# Substitutions in a minibinder against a bacterial ArsR-type protein

The target was a bacterial HTH arsR-type domain-containing protein, and the starting design was a 94-residue helical minibinder.

Target sequence: MNSIFKALADPTRRKVLELLRERPMTAGELADRFPVSRPTMSAHFAVLKEADLIDSLKIGTTITYQLKLTVLEDALLGFARLFSPTAEEPATPRTDPTPPQEGTTK

Starting design: DPIKRHMRRQLARYIARARRVGDPEALRLFEEYARRFDAARTDDERERLIDEAVAEARAEARRRGAPESGLAVRYYRHLRSQLRFLLRLRRAAQ

In silico complex, binder last:
Amino acid sequence: MNSIFKALADPTRRKVLELLRERPMTAGELADRFPVSRPTMSAHFAVLKEADLIDSLKIGTTITYQLKLTVLEDALLGFARLFSPTAEEPATPRTDPTPPQEGTTK
Amino acid sequence: DPIKRHMRRQLARYIARARRVGDPEALRLFEEYARRFDAARTDDERERLIDEAVAEARAEARRRGAPESGLAVRYYRHLRSQLRFLLRLRRAAQ
Repeated sequence: MNSIFKALADPTRRKVLELLRERPMTAGELADRFPVSRPTMSAHFAVLKEADLIDSLKIGTTITYQLKLTVLEDALLGFARLFSPTAEEPATPRTDPTPPQEGTTK
Repeated sequence: DPIKRHMRRQLARYIARARRVGDPEALRLFEEYARRFDAARTDDERERLIDEAVAEARAEARRRGAPESGLAVRYYRHLRSQLRFLLRLRRAAQ
């Protein structure tokens, strides 16, 4: 749980997740999208993997990364519930006690 | 086969998610295609199966009047994107 918050705290890692939401990418493709060193990108990938937000898969000699959409969605939904336990109440004003009916009668 | 293992892992996660949120239609679709992916023998079969899974999830959402942003449609489209990429990479490596 706290590893997911650590993972989401960095703007580079958030952009990596955004890119992987659209499609999988190779390690090289991801590294080329950012103006940082390859060791820095590898450290970012490690943090995301530790948080279980991405999978790595080797196809031939190529390392690929895939977003784990279930993990991301579970984390975001859980986080939202912490902030909104009382916001789920309807904000309906009490000045309209009776909704209009199909009130045409013959 | 790393691609088969990947698909099995993803579908197991999707099944657990569908149970947790109480989406029986998504659960049925995920369980059905988990069996069919496990039985698939070729990458062409896998590619056809994921296209079929997306189409069936979309058709089911339309039959229910439900949005195409529902669990089964979103997750199968995401899985399809992953599978197509991995299969393309495997074919290029052969």

All structures, gains, losses and ties described here were computed rather than measured.

The binder sat on the target through helices 1 and 4. Helix 1 ran from the target's strand residues L57 and I59 to its helical T70 and D74, with binder arginines pairing with target D55 and D74. On helix 4, R74, Y75 and H78 met the target around L69 and E73. Further along, Q82 hydrogen-bonded to the backbone of target L67, while F85, L86 and L89 covered a patch around target P24, L57 and I59.

## 1. P2S and R17L

The first candidate combined P2S and R17L, and the predicted verdict was strongly destabilizing for binding. Binder P2 had rested on target L57, and R17 had formed a salt bridge with target D74. The candidate could not be placed reliably, so the cause remained open. The starting design stayed the running best.

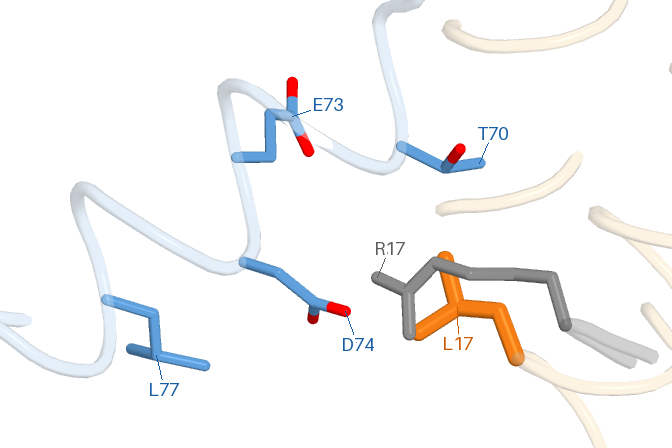
R17L is shown with the old side chain gray, the new one orange, and target T70, E73, D74 and L77 blue. These views use one predicted model apiece and draw its polar contacts as dashes; a bond that most other predictions lack is treated as absent in the text.

## 2. R74G and R90H

With R74G and R90H, interaction with the target was predicted to be heavily disfavoured. Binder R74 had paired with target E73, whereas R90 only grazed target I59. No dependable pose emerged. Glycine removed the charge and may have loosened helix 4, though its effect was not isolated.

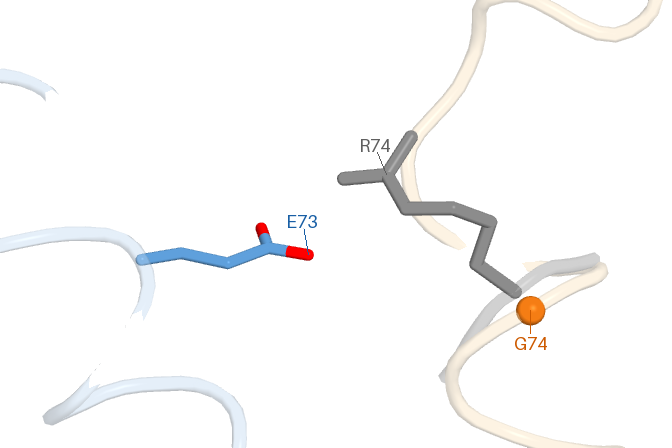
R74G is overlaid on the earlier pose beside target E73.

## 3. R74Y and L86V

With R74Y and L86V, modelled affinity probably sank below the running best. Tyrosine traded the salt bridge to target E73 for a hydrogen bond to target R21 and packing against L69. The shorter valine kept target L57 but no longer reached I59. Either loss could have mattered.

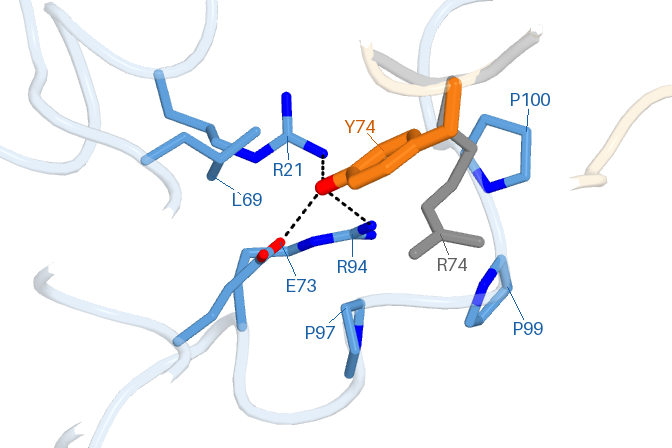
R74Y is shown in the new pose near target R21, L69 and E73.

## 4. H6N and L86F

The substitutions H6N and L86F were computed to stabilize binding. On helix 1, asparagine kept the contact with target L57 and hydrogen-bonded to Q66, where histidine had only packed. On helix 4, phenylalanine retained target L57 and I59 and added P24 and Q66, suggesting that a broad ring suited this largely nonpolar patch. Both substitutions were carried forward.

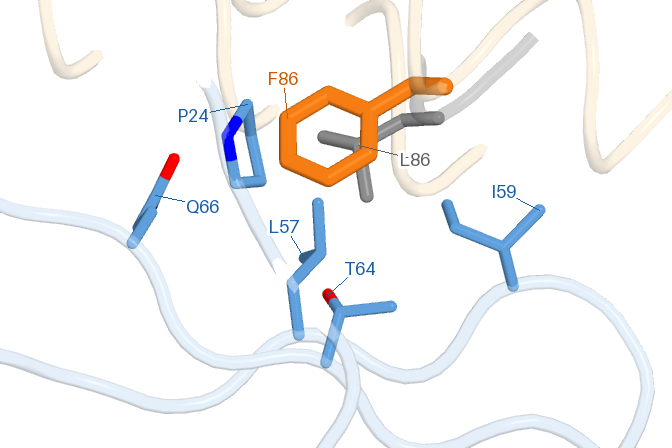
L86F is shown among target P24, L57, I59, T64 and Q66.

## 5. N6A and F85Q

Under N6A and F85Q, the interaction was expected to be disfavoured. Alanine still touched target L57 but could not hydrogen-bond to Q66. Glutamine at binder position 85 kept target P24 while giving up M25 and T64, plausibly because it lacked the ring's wide packing face.

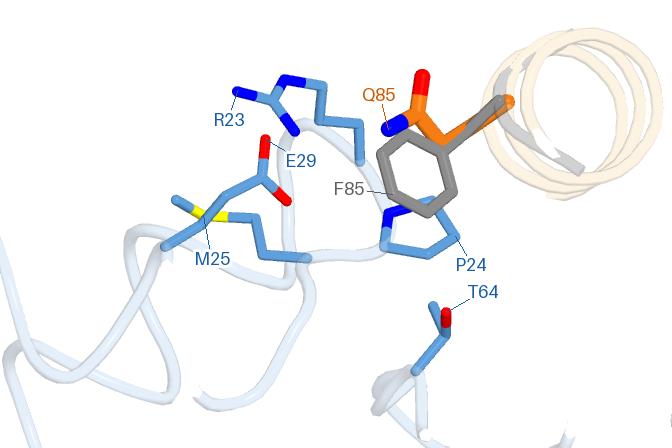
F85Q is shown with target R23, P24, M25, E29 and T64.

## 6. P2D and Q10L

The predicted affinity of the P2D and Q10L candidate probably fell below the running best. Position 2 lost its faint contact with target L57 and K58, and position 10 only brushed target Q66 before and after. The cost may have been indirect: binder I3 left target I59, and binder Q82 lost its bond to the target's L67 backbone.

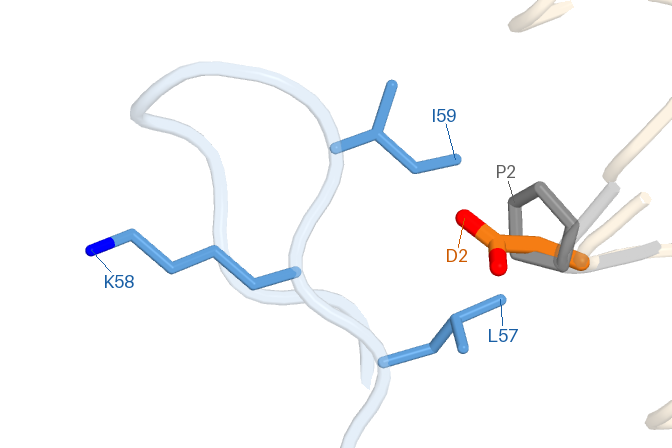
P2D is shown near target L57, K58 and I59.

## 7. P2I and N6E

For P2I with N6E, the computed verdict was destabilizing for binding. Isoleucine settled against target L57, which proline had only skimmed. Glutamate preserved the hydrogen bond to target Q66 but brought negative charge near D55, a likely penalty. Binder I3 and Q82 lost the same contacts as in the previous candidate.

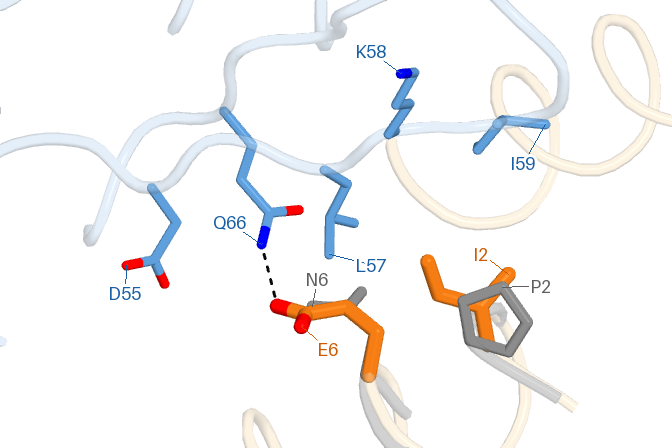
N6E and P2I are shown with target D55, L57, K58, I59 and Q66.

## 8. Q10N and R17Y

With Q10N and R17Y, the interaction was predicted to be favoured. Position 10 remained at the fringe of target Q66. Binder R17 had been bridging target E73 and D74; tyrosine gave up those charge pairs but still lay against target T70 and D74. Binder R13 gained a salt bridge to target D55 and packing on K68. Aromatic packing apparently sufficed at position 17, and both substitutions were kept.

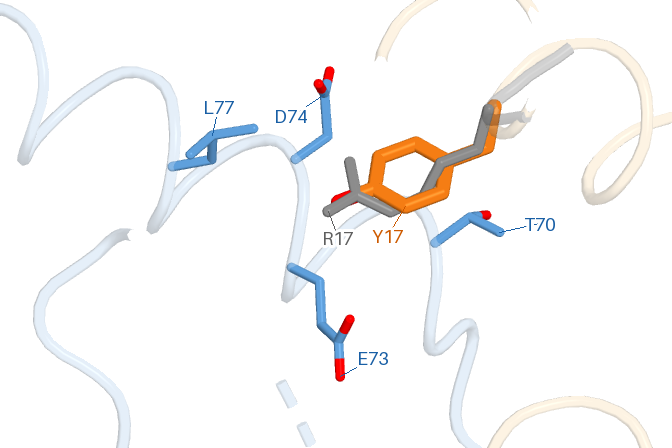
R17Y is shown in the new pose with target T70, E73, D74 and L77.

## 9. N6E and L89F

With N6E and L89F, modelled affinity probably dropped far below the running best. Glutamate kept the bond to target Q66 but lost L57, while phenylalanine met the same target residues as leucine, I59 and T62. The binder shifted and shed packing elsewhere, including F85 against target M25. The acid, the added bulk or both may have displaced it.

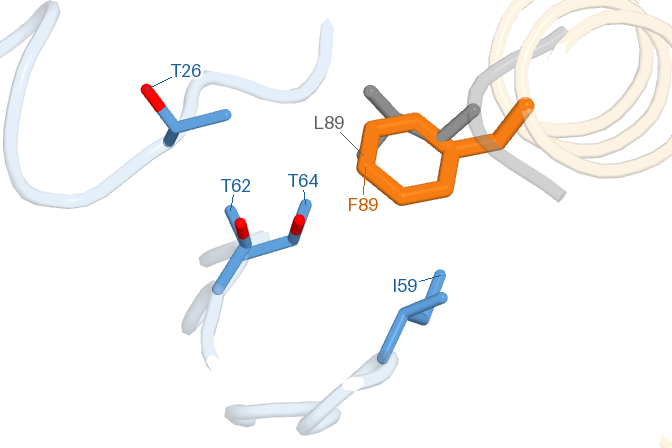
L89F is shown beside target T26, I59, T62 and T64.

## 10. N6L and R13D

The pair N6L and R13D was predicted to destabilize binding greatly. Leucine stayed on target L57 without the hydrogen bond to Q66. Aspartate lost arginine's salt bridge to target D55 and scarcely reached K68 or T70. Binder R9 took over the pairing with D55, so the missing hydrogen bond or the new acid may have mattered more.

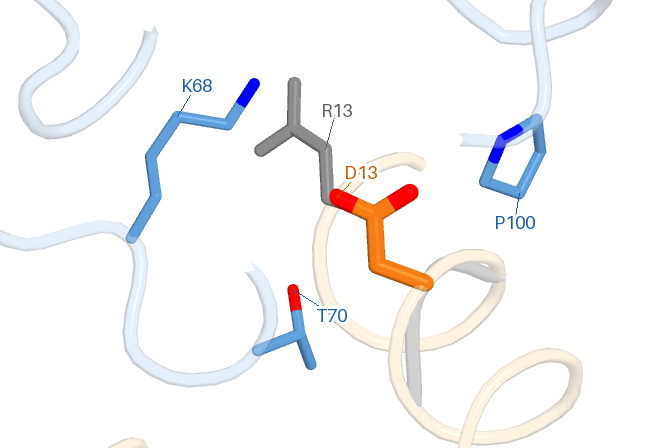
R13D is shown in the new pose near target K68 and T70.

## 11. R74L and H78E

Under R74L and H78E, the computed interaction was strongly disfavoured. Binder R74 had paired with target E73, and H78 had lain against target R21, L67 and L69. No trustworthy pose was found, but removing a positive charge and adding a negative one near target E73 could have been unfavourable.

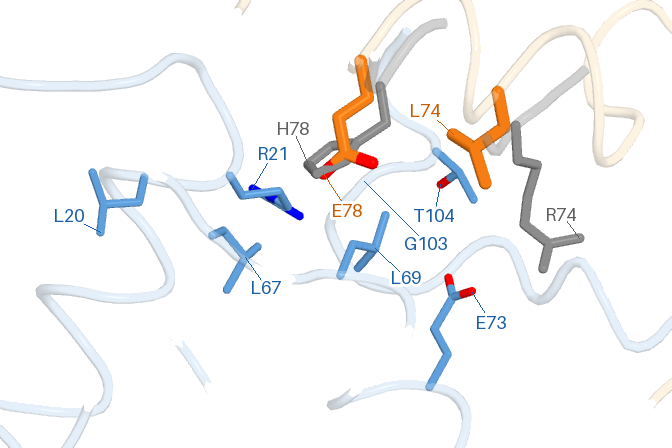
H78E and R74L are shown with target L20, R21, L67, L69 and E73.

## 12. N6M and Y75R

The expected affinity of the N6M and Y75R candidate probably lay far below the running best. Its placement was too uncertain to assign contacts. Methionine lacked the amide that had bonded to target Q66, and arginine may have been a poor substitute for tyrosine's packing against target L69, T70 and E73.

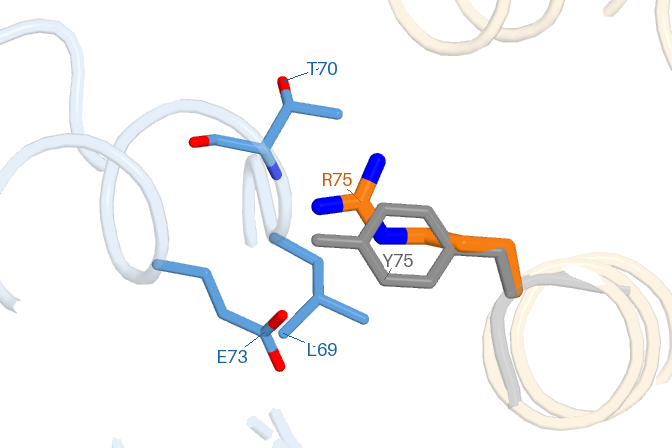
Y75R is overlaid on the earlier pose beside target L69, T70 and E73.

## 13. F85Y and A93N

For F85Y with A93N, the predicted verdict was stabilizing for binding. Tyrosine kept a ring on target P24 and T64, exchanged M25 for R23, and hydrogen-bonded to target E29. Asparagine bonded to the backbone of target I59, where alanine had made no lasting contact. Either new bond could have helped, and both substitutions joined the running best.

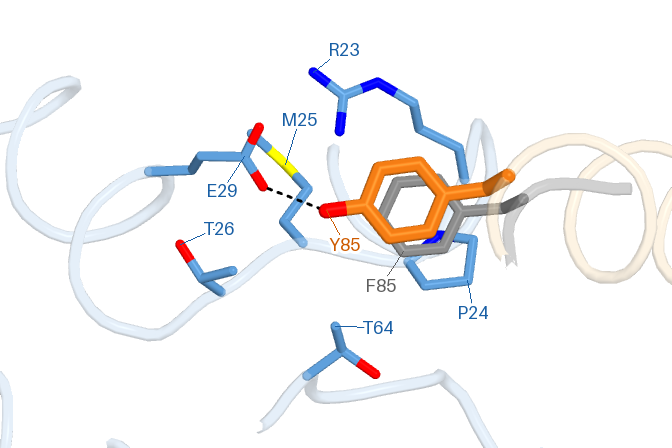
F85Y is shown with target R23, P24, M25, T26, E29 and T64.

## 14. R13Q and R64Y

With R13Q and R64Y, the modelled interaction was essentially unaffected. Glutamine lost the salt bridge to target D55 but also removed a positive charge beside target K68, and these effects may have cancelled. Position 64, on helix 3, made no steady target contact with either side chain. Neither substitution was kept.

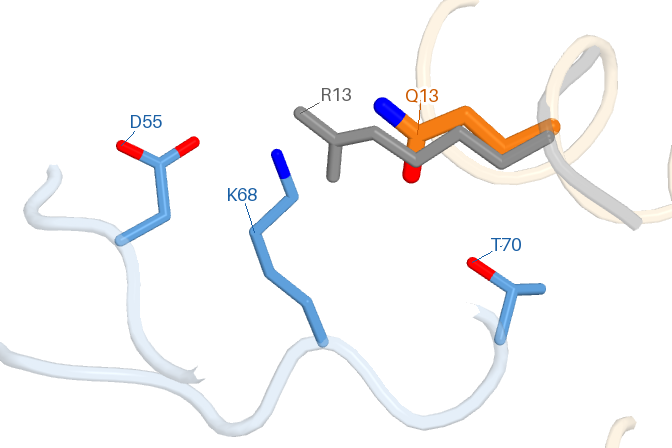
R13Q is shown near target D55, K68 and T70.

## 15. R20H and Q82F

With R20H and Q82F, predicted affinity probably sank far below the running best. Histidine replaced the salt bridge to target D74 with a hydrogen bond. Phenylalanine packed against target P24 and Q66 but could not reproduce glutamine's bond to the L67 backbone. Packing seemingly did not compensate for the weakened polar contacts.

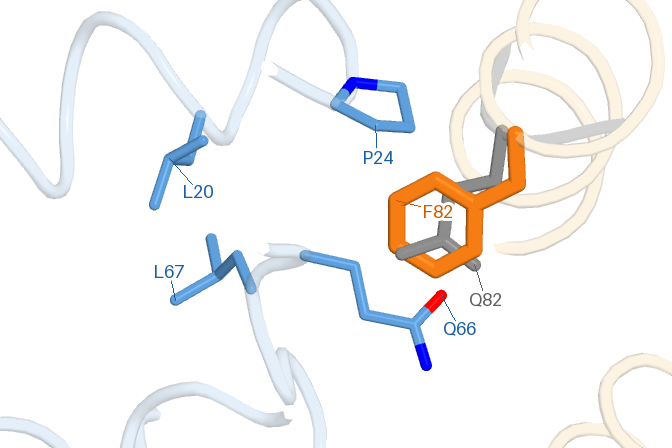
Q82F is shown among target L20, P24, Q66 and L67.

## 16. Y75L and H78Q

The substitutions Y75L and H78Q were computed to stabilize binding. Leucine kept target L69 and T70 but lost the packing and hydrogen bond with E73. Glutamine kept target L69 while releasing R21 and L67. These local losses did not explain the gain, though contacts elsewhere may have contributed: binder R13 bonded to target T70, R20 packed against target D74, and Y85 reached target M25. Both substitutions were kept.

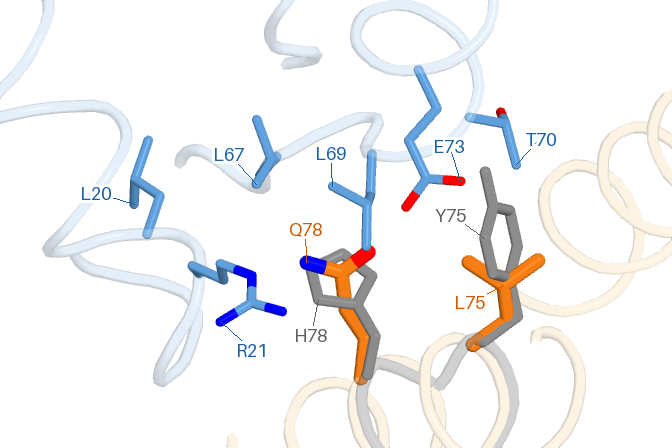
H78Q and Y75L are shown with target L20, R21, L67, L69, T70 and E73.

## The final design and what the target wants

Candidate 16 was the best overall, carrying H6N, Q10N, R17Y, Y75L, H78Q, F85Y, L86F and A93N. It was predicted to bind far better than the start, with a confidently modelled interface.

Final sequence: DPIKRNMRRNLARYIAYARRVGDPEALRLFEEYARRFDAARTDDERERLIDEAVAEARAEARRRGAPESGLAVRLYRQLRSQLRYFLRLRRANQ

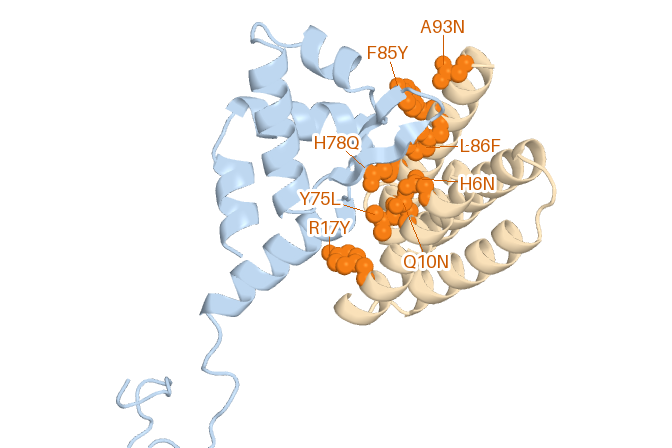
The final complex is shown with the target pale blue, the binder pale orange and the substituted side chains as orange spheres.

Because substitutions came in pairs, preferences at single positions remained inferences. On binder helix 4, the predictions favoured aromatic side chains at 85 and 86 over the target's P24, M25, L57 and I59 patch, with a hydroxyl at 85 reaching target E29. Leucine suited 89, and leucine at 75 with glutamine at 78 suited target L69. Amides at 82 and 93 bonded to the target backbone, and arginine at 74 paired with target E73.

On helix 1, the predictions favoured asparagines at 6 and 10 beside target Q66, tyrosine at 17 over target T70, and arginine at 20 against target D74. Position 13 appeared to tolerate glutamine.

They disfavoured candidates that put acids at binder positions 2, 6, 13 or 78, replaced N6 or R74, or trimmed the packing at 85 or 86. Candidates with arginine at 75 or phenylalanine at 82 or 89 also fared poorly in the predictions.